# Minibinder variants against a Bifidobacterium IrrE N-terminal-like domain-containing protein

Target sequence: MSRITIDVLEQQAEAMGLKVLESDIPGTTCGLYCDRLRTIWLADWLNDRQRLCTLCHELVHAKYRDLGCGTRFGVKCERRARRETASTLISPVEFAMAEELWDGDAWHMAAELGVTMQVLTDYRQILKDDFLRNAHDSSVGRLAG

Starting binder, 63 residues: SKELRRELAKLSREQREEVYALAKKEYESFVRETAGLSPEERRRKIEEYEAVLRVLAEMLREQ

Predicted starting complex, target first:
């Protein structure tokens, strides 16, 4: 139940044959991925939590060979990257402990978990979706039976 | 190639501009600094950068 660190993600990138660079990316973009060049660029102004979350996000794109995720083209692959990032960086046990400790306060929970507010929000959406799916499946099963 | 163009077309114009600027900087730095690579590895990497930059430059001019 060890927390994922930046070093683990960097080792994962290396194992995939990817180069990870910190760069002055034009505009406000946090990260970019180019599969043909096997390169991930991270904006050089990111704080530690942003860097961890952004690198994890770009590694999901690399895993699925995604391109163009910031456009209309990429809505589905961006959703997948957000969800996989959240489930990678937040363990259910640590989430439950942080929620109990901070009485559900998202800002303090995100800090406790070492992730961005967006990643925490995405994790909560996964839990909500899973709860609704489980409730639906149970209702359908009882009616069919 | 057509395949490379199709891949890069999935990026937004903004993303193509960003990748072009970053890849060009990398390319120029890489050409100057070749330590740690065999001549054939260096040649292969140069060719990959040149292909991506050429296609991006063409696409950006068309838009």
């Amino acid at each position: 139940m060890s927390r994922i660190t930046i070093d683990v993600l960097e080792q994962q990138a290396e194992a995939m044959g990817l180069k990870v660079l910190e760069s002055d990316i034009p505009g406000t973009t946090c990260g970019l991925y180019c599969d043909r060049l096997r390169t991930i660029w991270l904006a050089d102004w990111l704080n530690d939590r942003q860097r961890l979350c952004t690198l994890c996000h770009e590694l999901v794109h690399a895993k699925y060979r995604d391109l163009g995720c910031g456009t209309r083209f990429g809505v589905k692959c961006e959703r997948r990257a957000r969800r996989e990032t959240a489930s990678t960086l937040i363990s259910p046990v640590e989430f439950a402990m942080a929620e109990e400790l901070w009485d559900g306060d998202a800002w303090h929970m995100a800090a406790e978990l070492g992730v961005t507010m967006q990643v925490l929000t995405d994790y909560r959406q996964i839990l909500k979706d899973d709860f609704l799916r489980n409730a639906h499946d149970s209702s359908v099963g009882r009616l069919a039976g | 190639s057509k395949e490379l163009r199709r891949e890069l077309a999935k990026l937004s114009r903004e993303q193509r501009e960003e990748v072009y600027a970053l890849a060009k900087k990398e390319y120029e730095s890489f050409v100057r600094e070749t330590a740690g690579l065999s001549p054939e590895e260096r040649r292969r990497k140069i060719e990959e950068y040149e292909a991506v930059l050429r296609v991006l430059a063409e696409m950006l001019r068309e838009q």

The site on the target combined strand residues, including K19, L21, S23, L32, C34 and W41, with helical R36 and L37 and loops around I25 and L67. Helix 1 of the starting binder lay against target R36 and the L67 loop, helix 2 crossed the strands, and helix 3 met target L37.

All structures and changes in binding described here were computed, and none was measured experimentally. Each variant was built on, and compared with, the best design so far, called the parent sequence.

## Helix 1, the adjoining loop and helix 2

K10->A + L11->M changed a binder lysine resting on target L67 and F73, and a loop leucine that only grazed target L67, G68 and T71. Were the binder to take on both, the predicted result would be a large improvement in binding, and this variant became the parent sequence. A10 kept the contact with target L67, while M11 reached target C34 and G68. The flexible methionine may have fitted this surface better, although either mutation could have contributed.

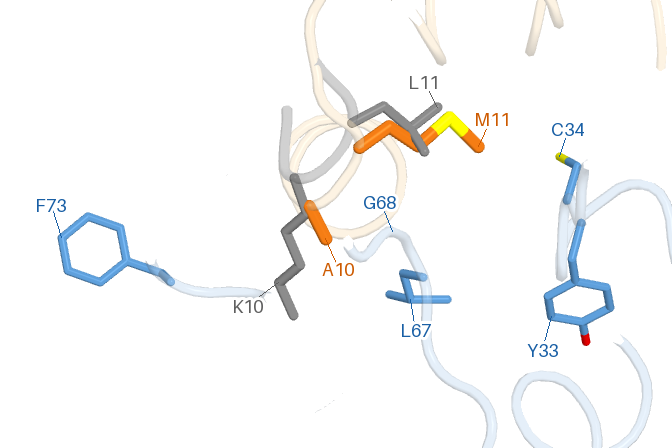
K10->A + L11->M near target C34, L67, G68 and F73, with old side chains gray, new ones orange and target residues blue. In every panel, a dashed line is a polar contact in that particular model; the text counts only contacts that most of the models share.

L4->F + E26->M replaced the leucine against target R36 and a glutamate that, in this parent, touched and hydrogen-bonded to target W41. The pair seemed to diminish predicted affinity sharply. The binder could not be placed reliably, so no contacts were available to explain the loss.

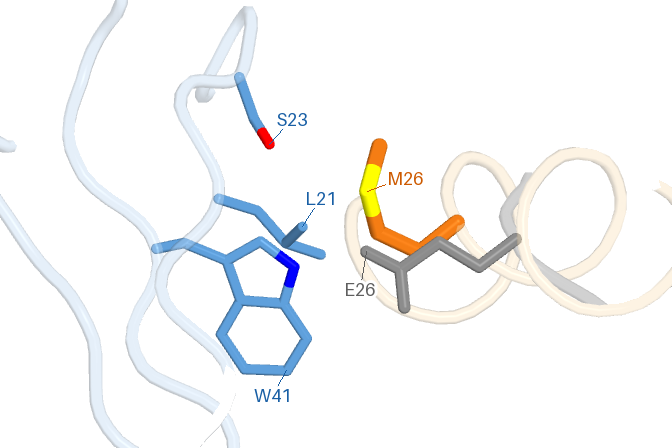
E26->M, laid onto the parent's pose, near target L21, S23 and W41.

A10->N + S12->E altered the alanine on target L67 and a loop serine at the fringe of target G70 and T71. With these mutations, modelled binding weakened greatly. No dependable pose emerged; larger polar groups may have been hard to accommodate beside the target loop.

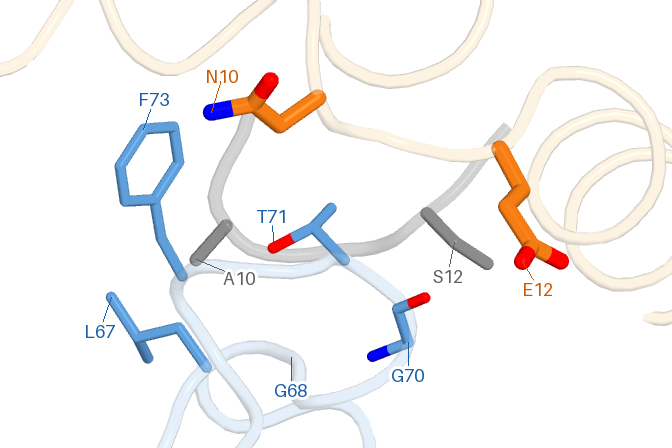
A10->N + S12->E, laid onto the parent's pose, near target L67, G70 and T71.

A10->Y + E14->T changed the same alanine and a glutamate that skimmed target T29. This pair was a predicted loser for binding the target. Y10 traded the contact with target L67 for a hydrogen bond to the backbone of target Y33, and binder V19 gained target L32. Those gains possibly failed to offset the cost of fitting a large ring beside the loop.

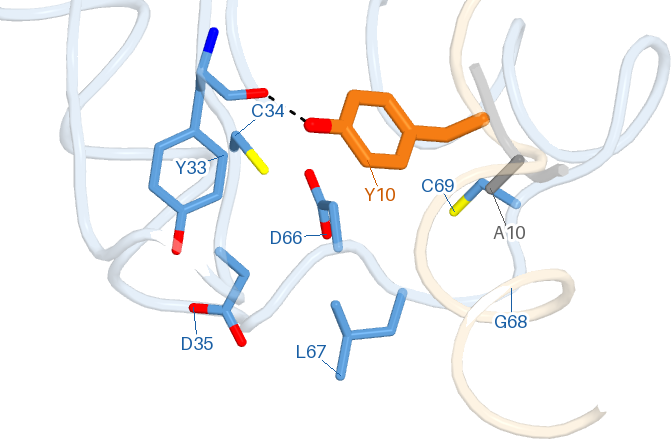
A10->Y near target Y33, C34, L67 and G68.

L4->F + E7->G changed two neighbors of target R36: the leucine lying against it and its salt-bridge partner, which also touched target L67. As a result, computed affinity decreased steeply, and the pose became uncertain. Glycine cannot form the salt bridge and tends to loosen helices, but L4->F, already part of another large loss, may also have been responsible.

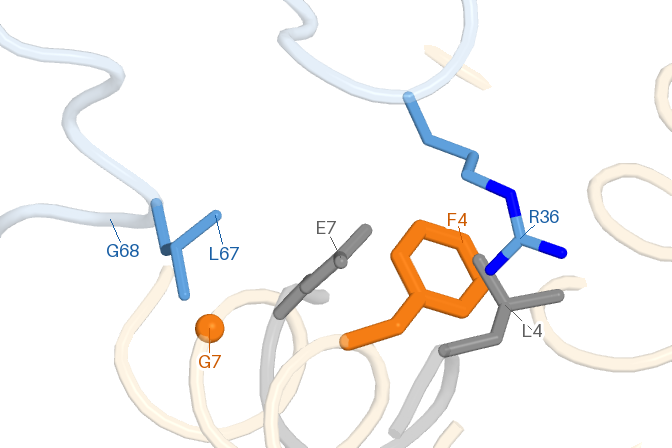
L4->F + E7->G near target R36, L67 and G68.

E7->D + A23->G shortened that glutamate and trimmed a helix 2 alanine in marginal contact with target L37. Were the binder to adopt both, the expected result would be improved binding, and the pair was carried into the parent sequence. D7 preserved the salt bridge and the contact with target L67. Binder A10 gained a backbone-to-backbone hydrogen bond with target G70, and binder V19 met target L32 and C34, although M11 left target C34. Binder K45 moved away from the like charge of target K19, and binder Y49 lost its hydrogen bond to that lysine. The smaller side chains may have let the binder settle differently.

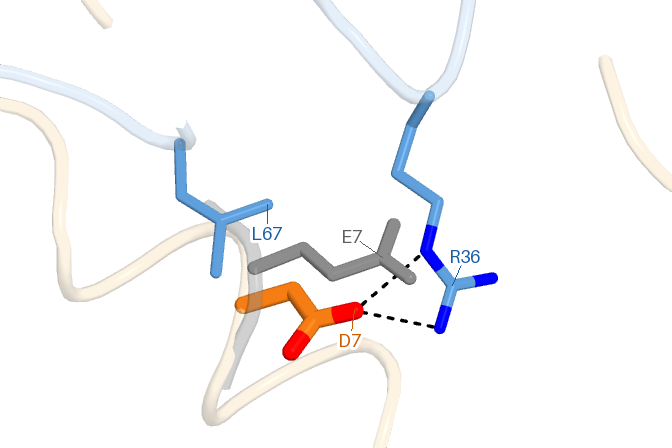
E7->D beside target R36 and L67.

## Helix 2 across the target strands, and its flanks

L4->Q + Q15->N changed the leucine on target R36 and a glutamine that touched target L32 and hydrogen-bonded to the backbone of target C69. The combination seemed to diminish predicted affinity severely. Both new residues kept their packing partners, but the hydrogen bonds to target C69 and G70 disappeared. Asparagine, one carbon shorter, probably could not reach the target backbone, though the effect of Q4 was not separated.

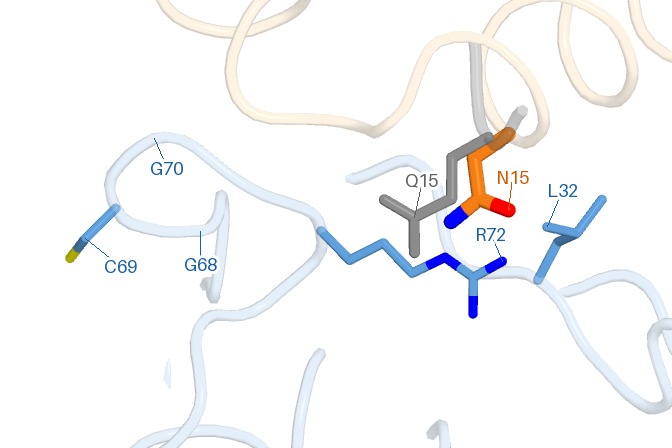
Q15->N near target L32, C69 and G70.

E18->M + V19->I + E26->F changed one face of helix 2. Binder E18 had touched target I25, P26 and T29, hydrogen-bonding to the last; V19 had contacted target L32, C34 and W41; and E26 had rested on target L21. With all three, modelled binding improved, and the variant became the parent sequence. M18 lay on target T29 and L32, I19 on target C34 and W41, and F26 across target L21, S23 and W41. Binder K25 also gained a hydrogen bond to target S23. Nonpolar side chains plausibly suited this largely hydrophobic surface better than glutamates, which are costly to remove from water.

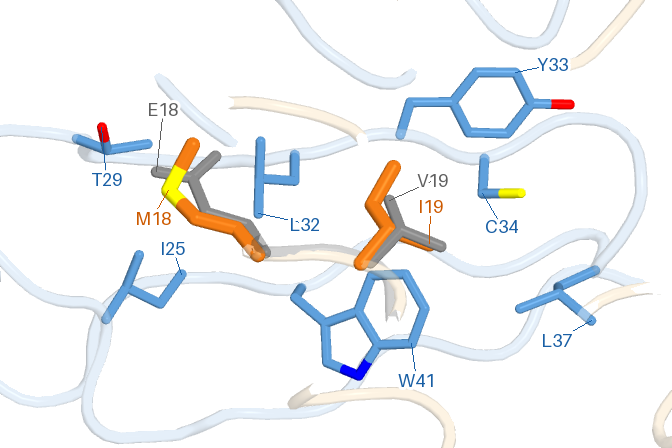
E18->M + V19->I near target T29, L32, C34 and W41.

R16->L + L22->M replaced a binder arginine with no lasting target contact and a leucine on target W41. The prediction made this pair a loser for binding. M22 kept target W41 and, along with binder M18, reached target I25, while L16 stayed out of contact. Binder Q15 lost its hydrogen bond to target C69, which may have outweighed the added packing.

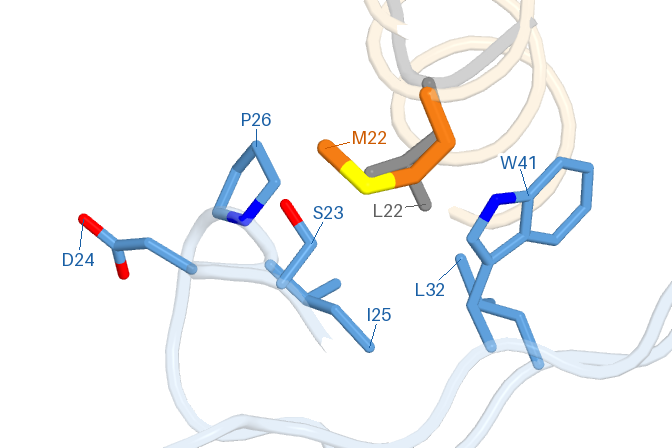
L22->M near target I25, L32 and W41.

M18->T + Y49->V shortened the methionine on target T29 and L32 and the helix 3 tyrosine on target L37. As a result, predicted affinity decreased. V49 still touched target L37, but T18 retained only target L32. Threonine's shorter reach and lower helix preference offered a possible explanation.

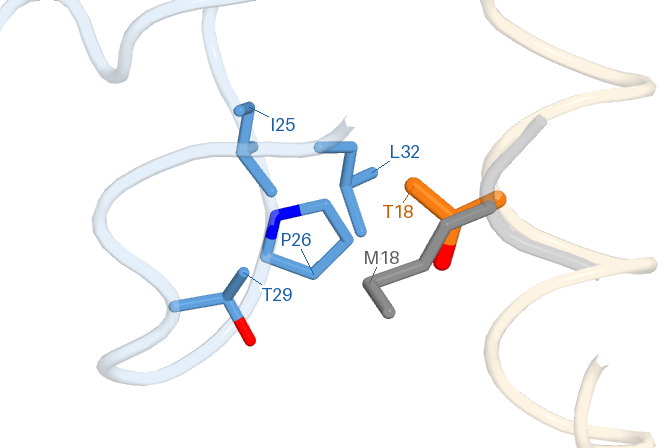
M18->T near target I25, T29 and L32.

L4->R + E33->D changed the leucine on target R36 and the glutamate paired with target K19. Were the binder to take these on, the computed result would be a heavy loss of binding. D33 kept the salt bridge, whereas R4 put a positive charge beside target R36, and binder Q15 lost its bond to target C69. Repulsion between the arginines was a likely contributor.

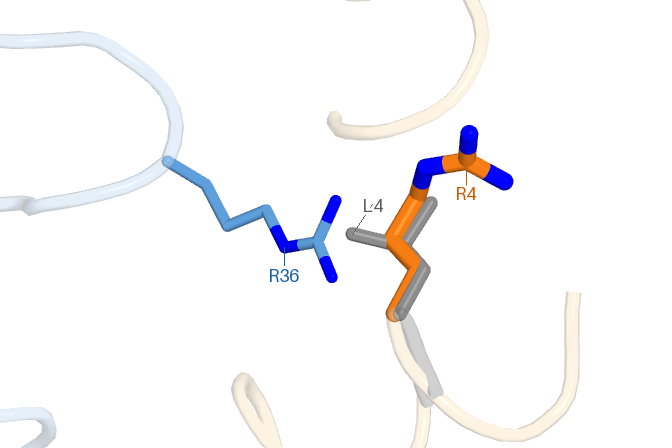
L4->R beside target R36.

## Around target W41, R36 and the L67 loop

L4->W + F26->N replaced the leucine on target R36 and the phenylalanine spanning target L21, S23 and W41. Together they seemed to diminish modelled affinity greatly. W4 still lay on target R36, but N26 reached only target L21, and the hydrogen bonds to target C69 and S23 were lost. Reduced coverage of target W41 probably mattered, and the bulk at binder position 4 may have too.

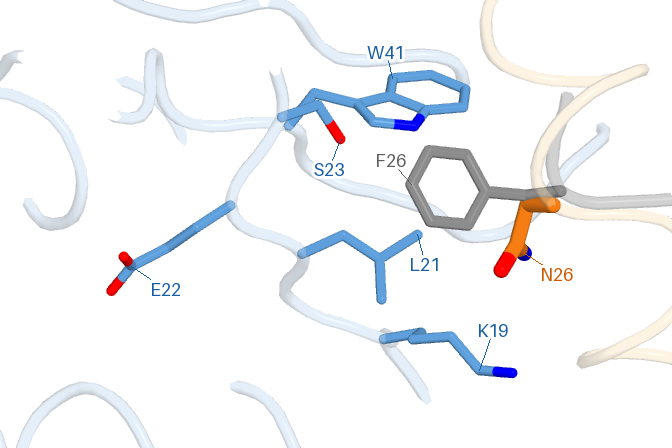
F26->N near target L21, S23 and W41.

F26->H + Y49->V changed that phenylalanine and the tyrosine on target L37. With this pair, predicted binding held about steady, and the parent sequence was retained. H26 left target W41 but touched target L21 and S23, hydrogen-bonding to the serine, while V49 stayed on target L37. Binder S29 gained a hydrogen bond to target K19, and binder F30 met target K19 and L37. Histidine's flat ring and these new contacts may have made up for the phenylalanine. The result also hinted that the earlier loss with M18->T + Y49->V owed more to the threonine.

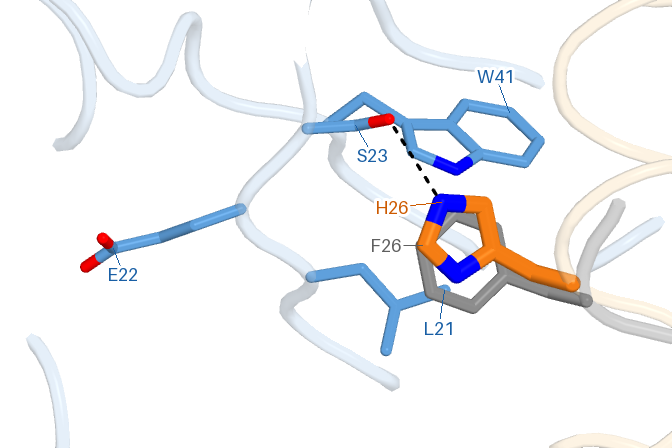
F26->H near target L21, S23 and W41.

L4->R + I19->L + G23->Y altered the leucine on target R36, the isoleucine on target C34 and W41, and a glycine just brushing target W41. This set was a predicted loser by a wide margin. No trustworthy pose was obtained, leaving repulsion at target R36 and crowding near target W41 as conjectures.

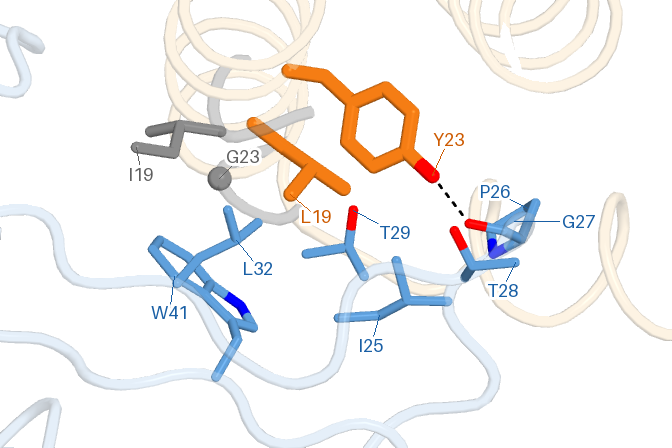
I19->L + G23->Y with target I25, T29, L32 and W41.

I19->V + F26->T + V52->F changed the same isoleucine, the ring over target L21, S23 and W41, and a helix 3 valine on target L37. As a result, expected affinity decreased sharply. Binder V19 exchanged target W41 for L32. T26 touched target L21 and hydrogen-bonded to target W41, and F52 spread over target C34, R36 and L37. Thinner packing on the tryptophan was a plausible cause, as was crowding by F52.

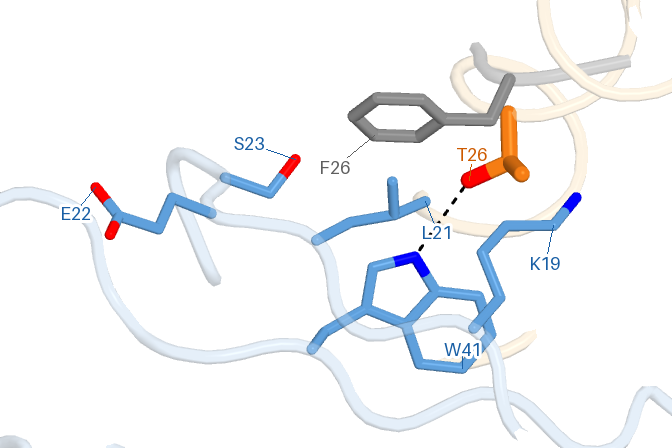
F26->T near target L21, S23 and W41.

E3->N + D7->N + A10->K replaced a glutamate at the edge of target R36, the aspartate salt-bridged to it, and the alanine contacting target L67 and G70. Were the binder to carry all three, the predicted result would be a major loss of binding. The complex had no reliable arrangement. Removing two acids and adding a lysine presumably made helix 1 a poorer match for the target arginine.

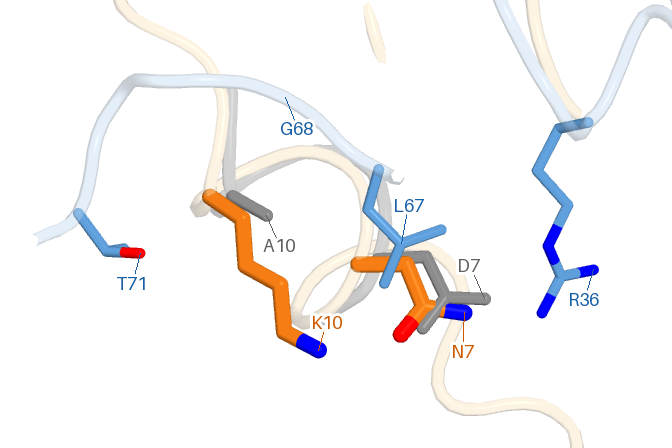
D7->N + A10->K, laid onto the parent's pose, near target R36, L67 and G68.

F26->D + E33->F changed the ring on target L21, S23 and W41 and the glutamate bridging to target K19. The pair seemed to diminish computed affinity substantially. D26 touched target L21 and hydrogen-bonded to target W41, F33 found no stable partner, and binder K25 lost its bond to target S23. Giving up both aromatic packing and a salt bridge probably explained the drop.

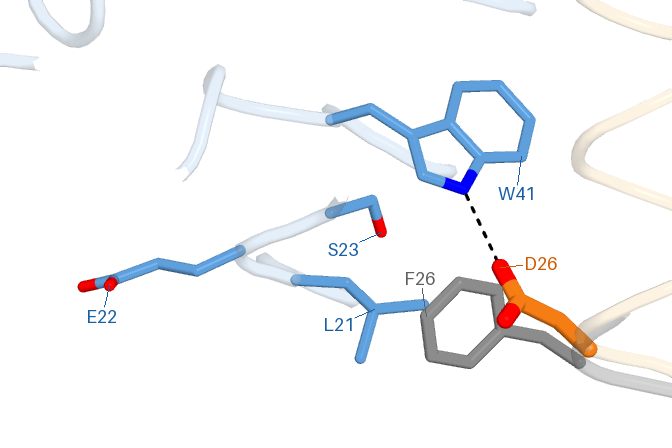
F26->D near target L21, S23 and W41.

M18->V + L22->W + G23->F altered the methionine on target T29 and L32, the leucine on target W41, and the glycine barely within reach of that tryptophan. With these mutations, modelled binding weakened drastically. The binder's placement was unresolved, but two large adjacent rings may have kept helix 2 from lying against the strands.

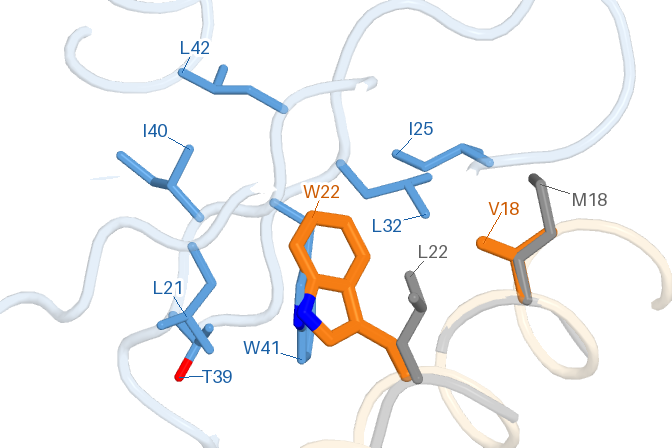
M18->V + L22->W, laid onto the parent's pose, near target I25, L32 and W41.

A10->K + K25->A changed the alanine against target L67 and G70 and the lysine hydrogen-bonded to target S23. As a result, predicted affinity decreased. K10 preserved both the packing and the backbone hydrogen bond, while A25 made no lasting contact. The missing bond to target S23 was the visible candidate, although a cost from K10 could not be excluded.

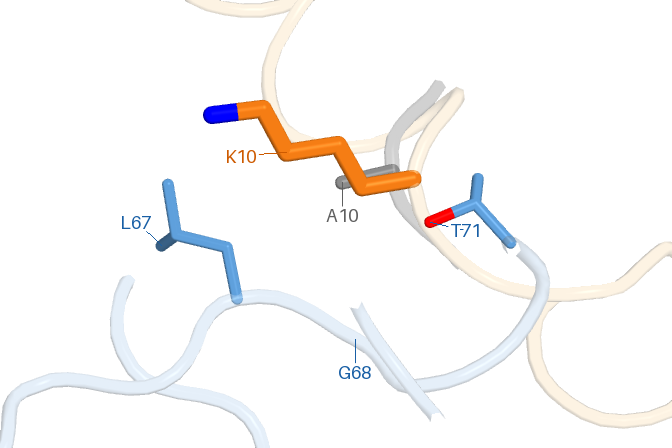
A10->K near target L67, G68 and T71.

## The whole interface

The best design carried E7->D + K10->A + L11->M + E18->M + V19->I + A23->G + E26->F. It was predicted to bind far better than the starting binder, with a confidently modelled interface.

Final sequence: SKELRRDLAAMSREQREMIYALGKKFYESFVRETAGLSPEERRRKIEEYEAVLRVLAEMLREQ

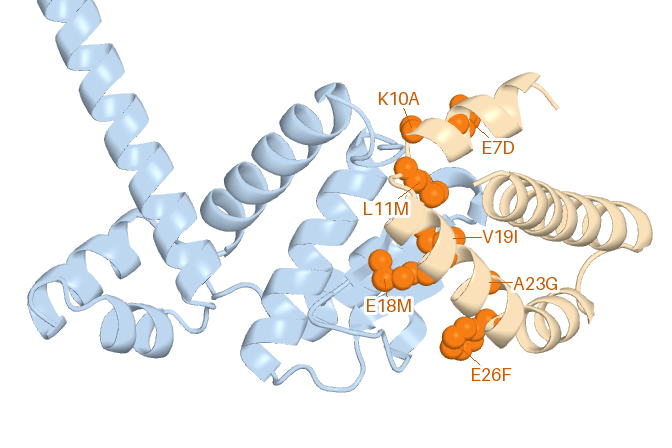
The final complex, with the target pale blue, the binder pale orange and side chains that differ from the start as orange spheres.

Because mutations always came in groups, the preferences at single positions remained inferences. Across the target strands, the predictions favored a nonpolar face on helix 2: M18 on target T29 and L32, I19 and L22 on target W41, and a flat ring at position 26 over target L21 and S23. Phenylalanine served there, and histidine was tolerated in one combination. Binder M11 covered target C34, while Y49 and V52 covered target L37.

Around this core, the predictions favored leucine at binder position 4 and an acid at 7 against target R36, and alanine at 10 beside target L67 and G70. They also favored keeping the polar links from binder Q15, K25 and E33 to the target's C69 backbone, S23 and K19, respectively.

The predictions disfavored every variant that replaced binder L4, as well as those that removed the acid at position 7, enlarged the alanine at 10, placed large rings at 22, 23 or 52, or exchanged the ring at 26 for a short polar side chain.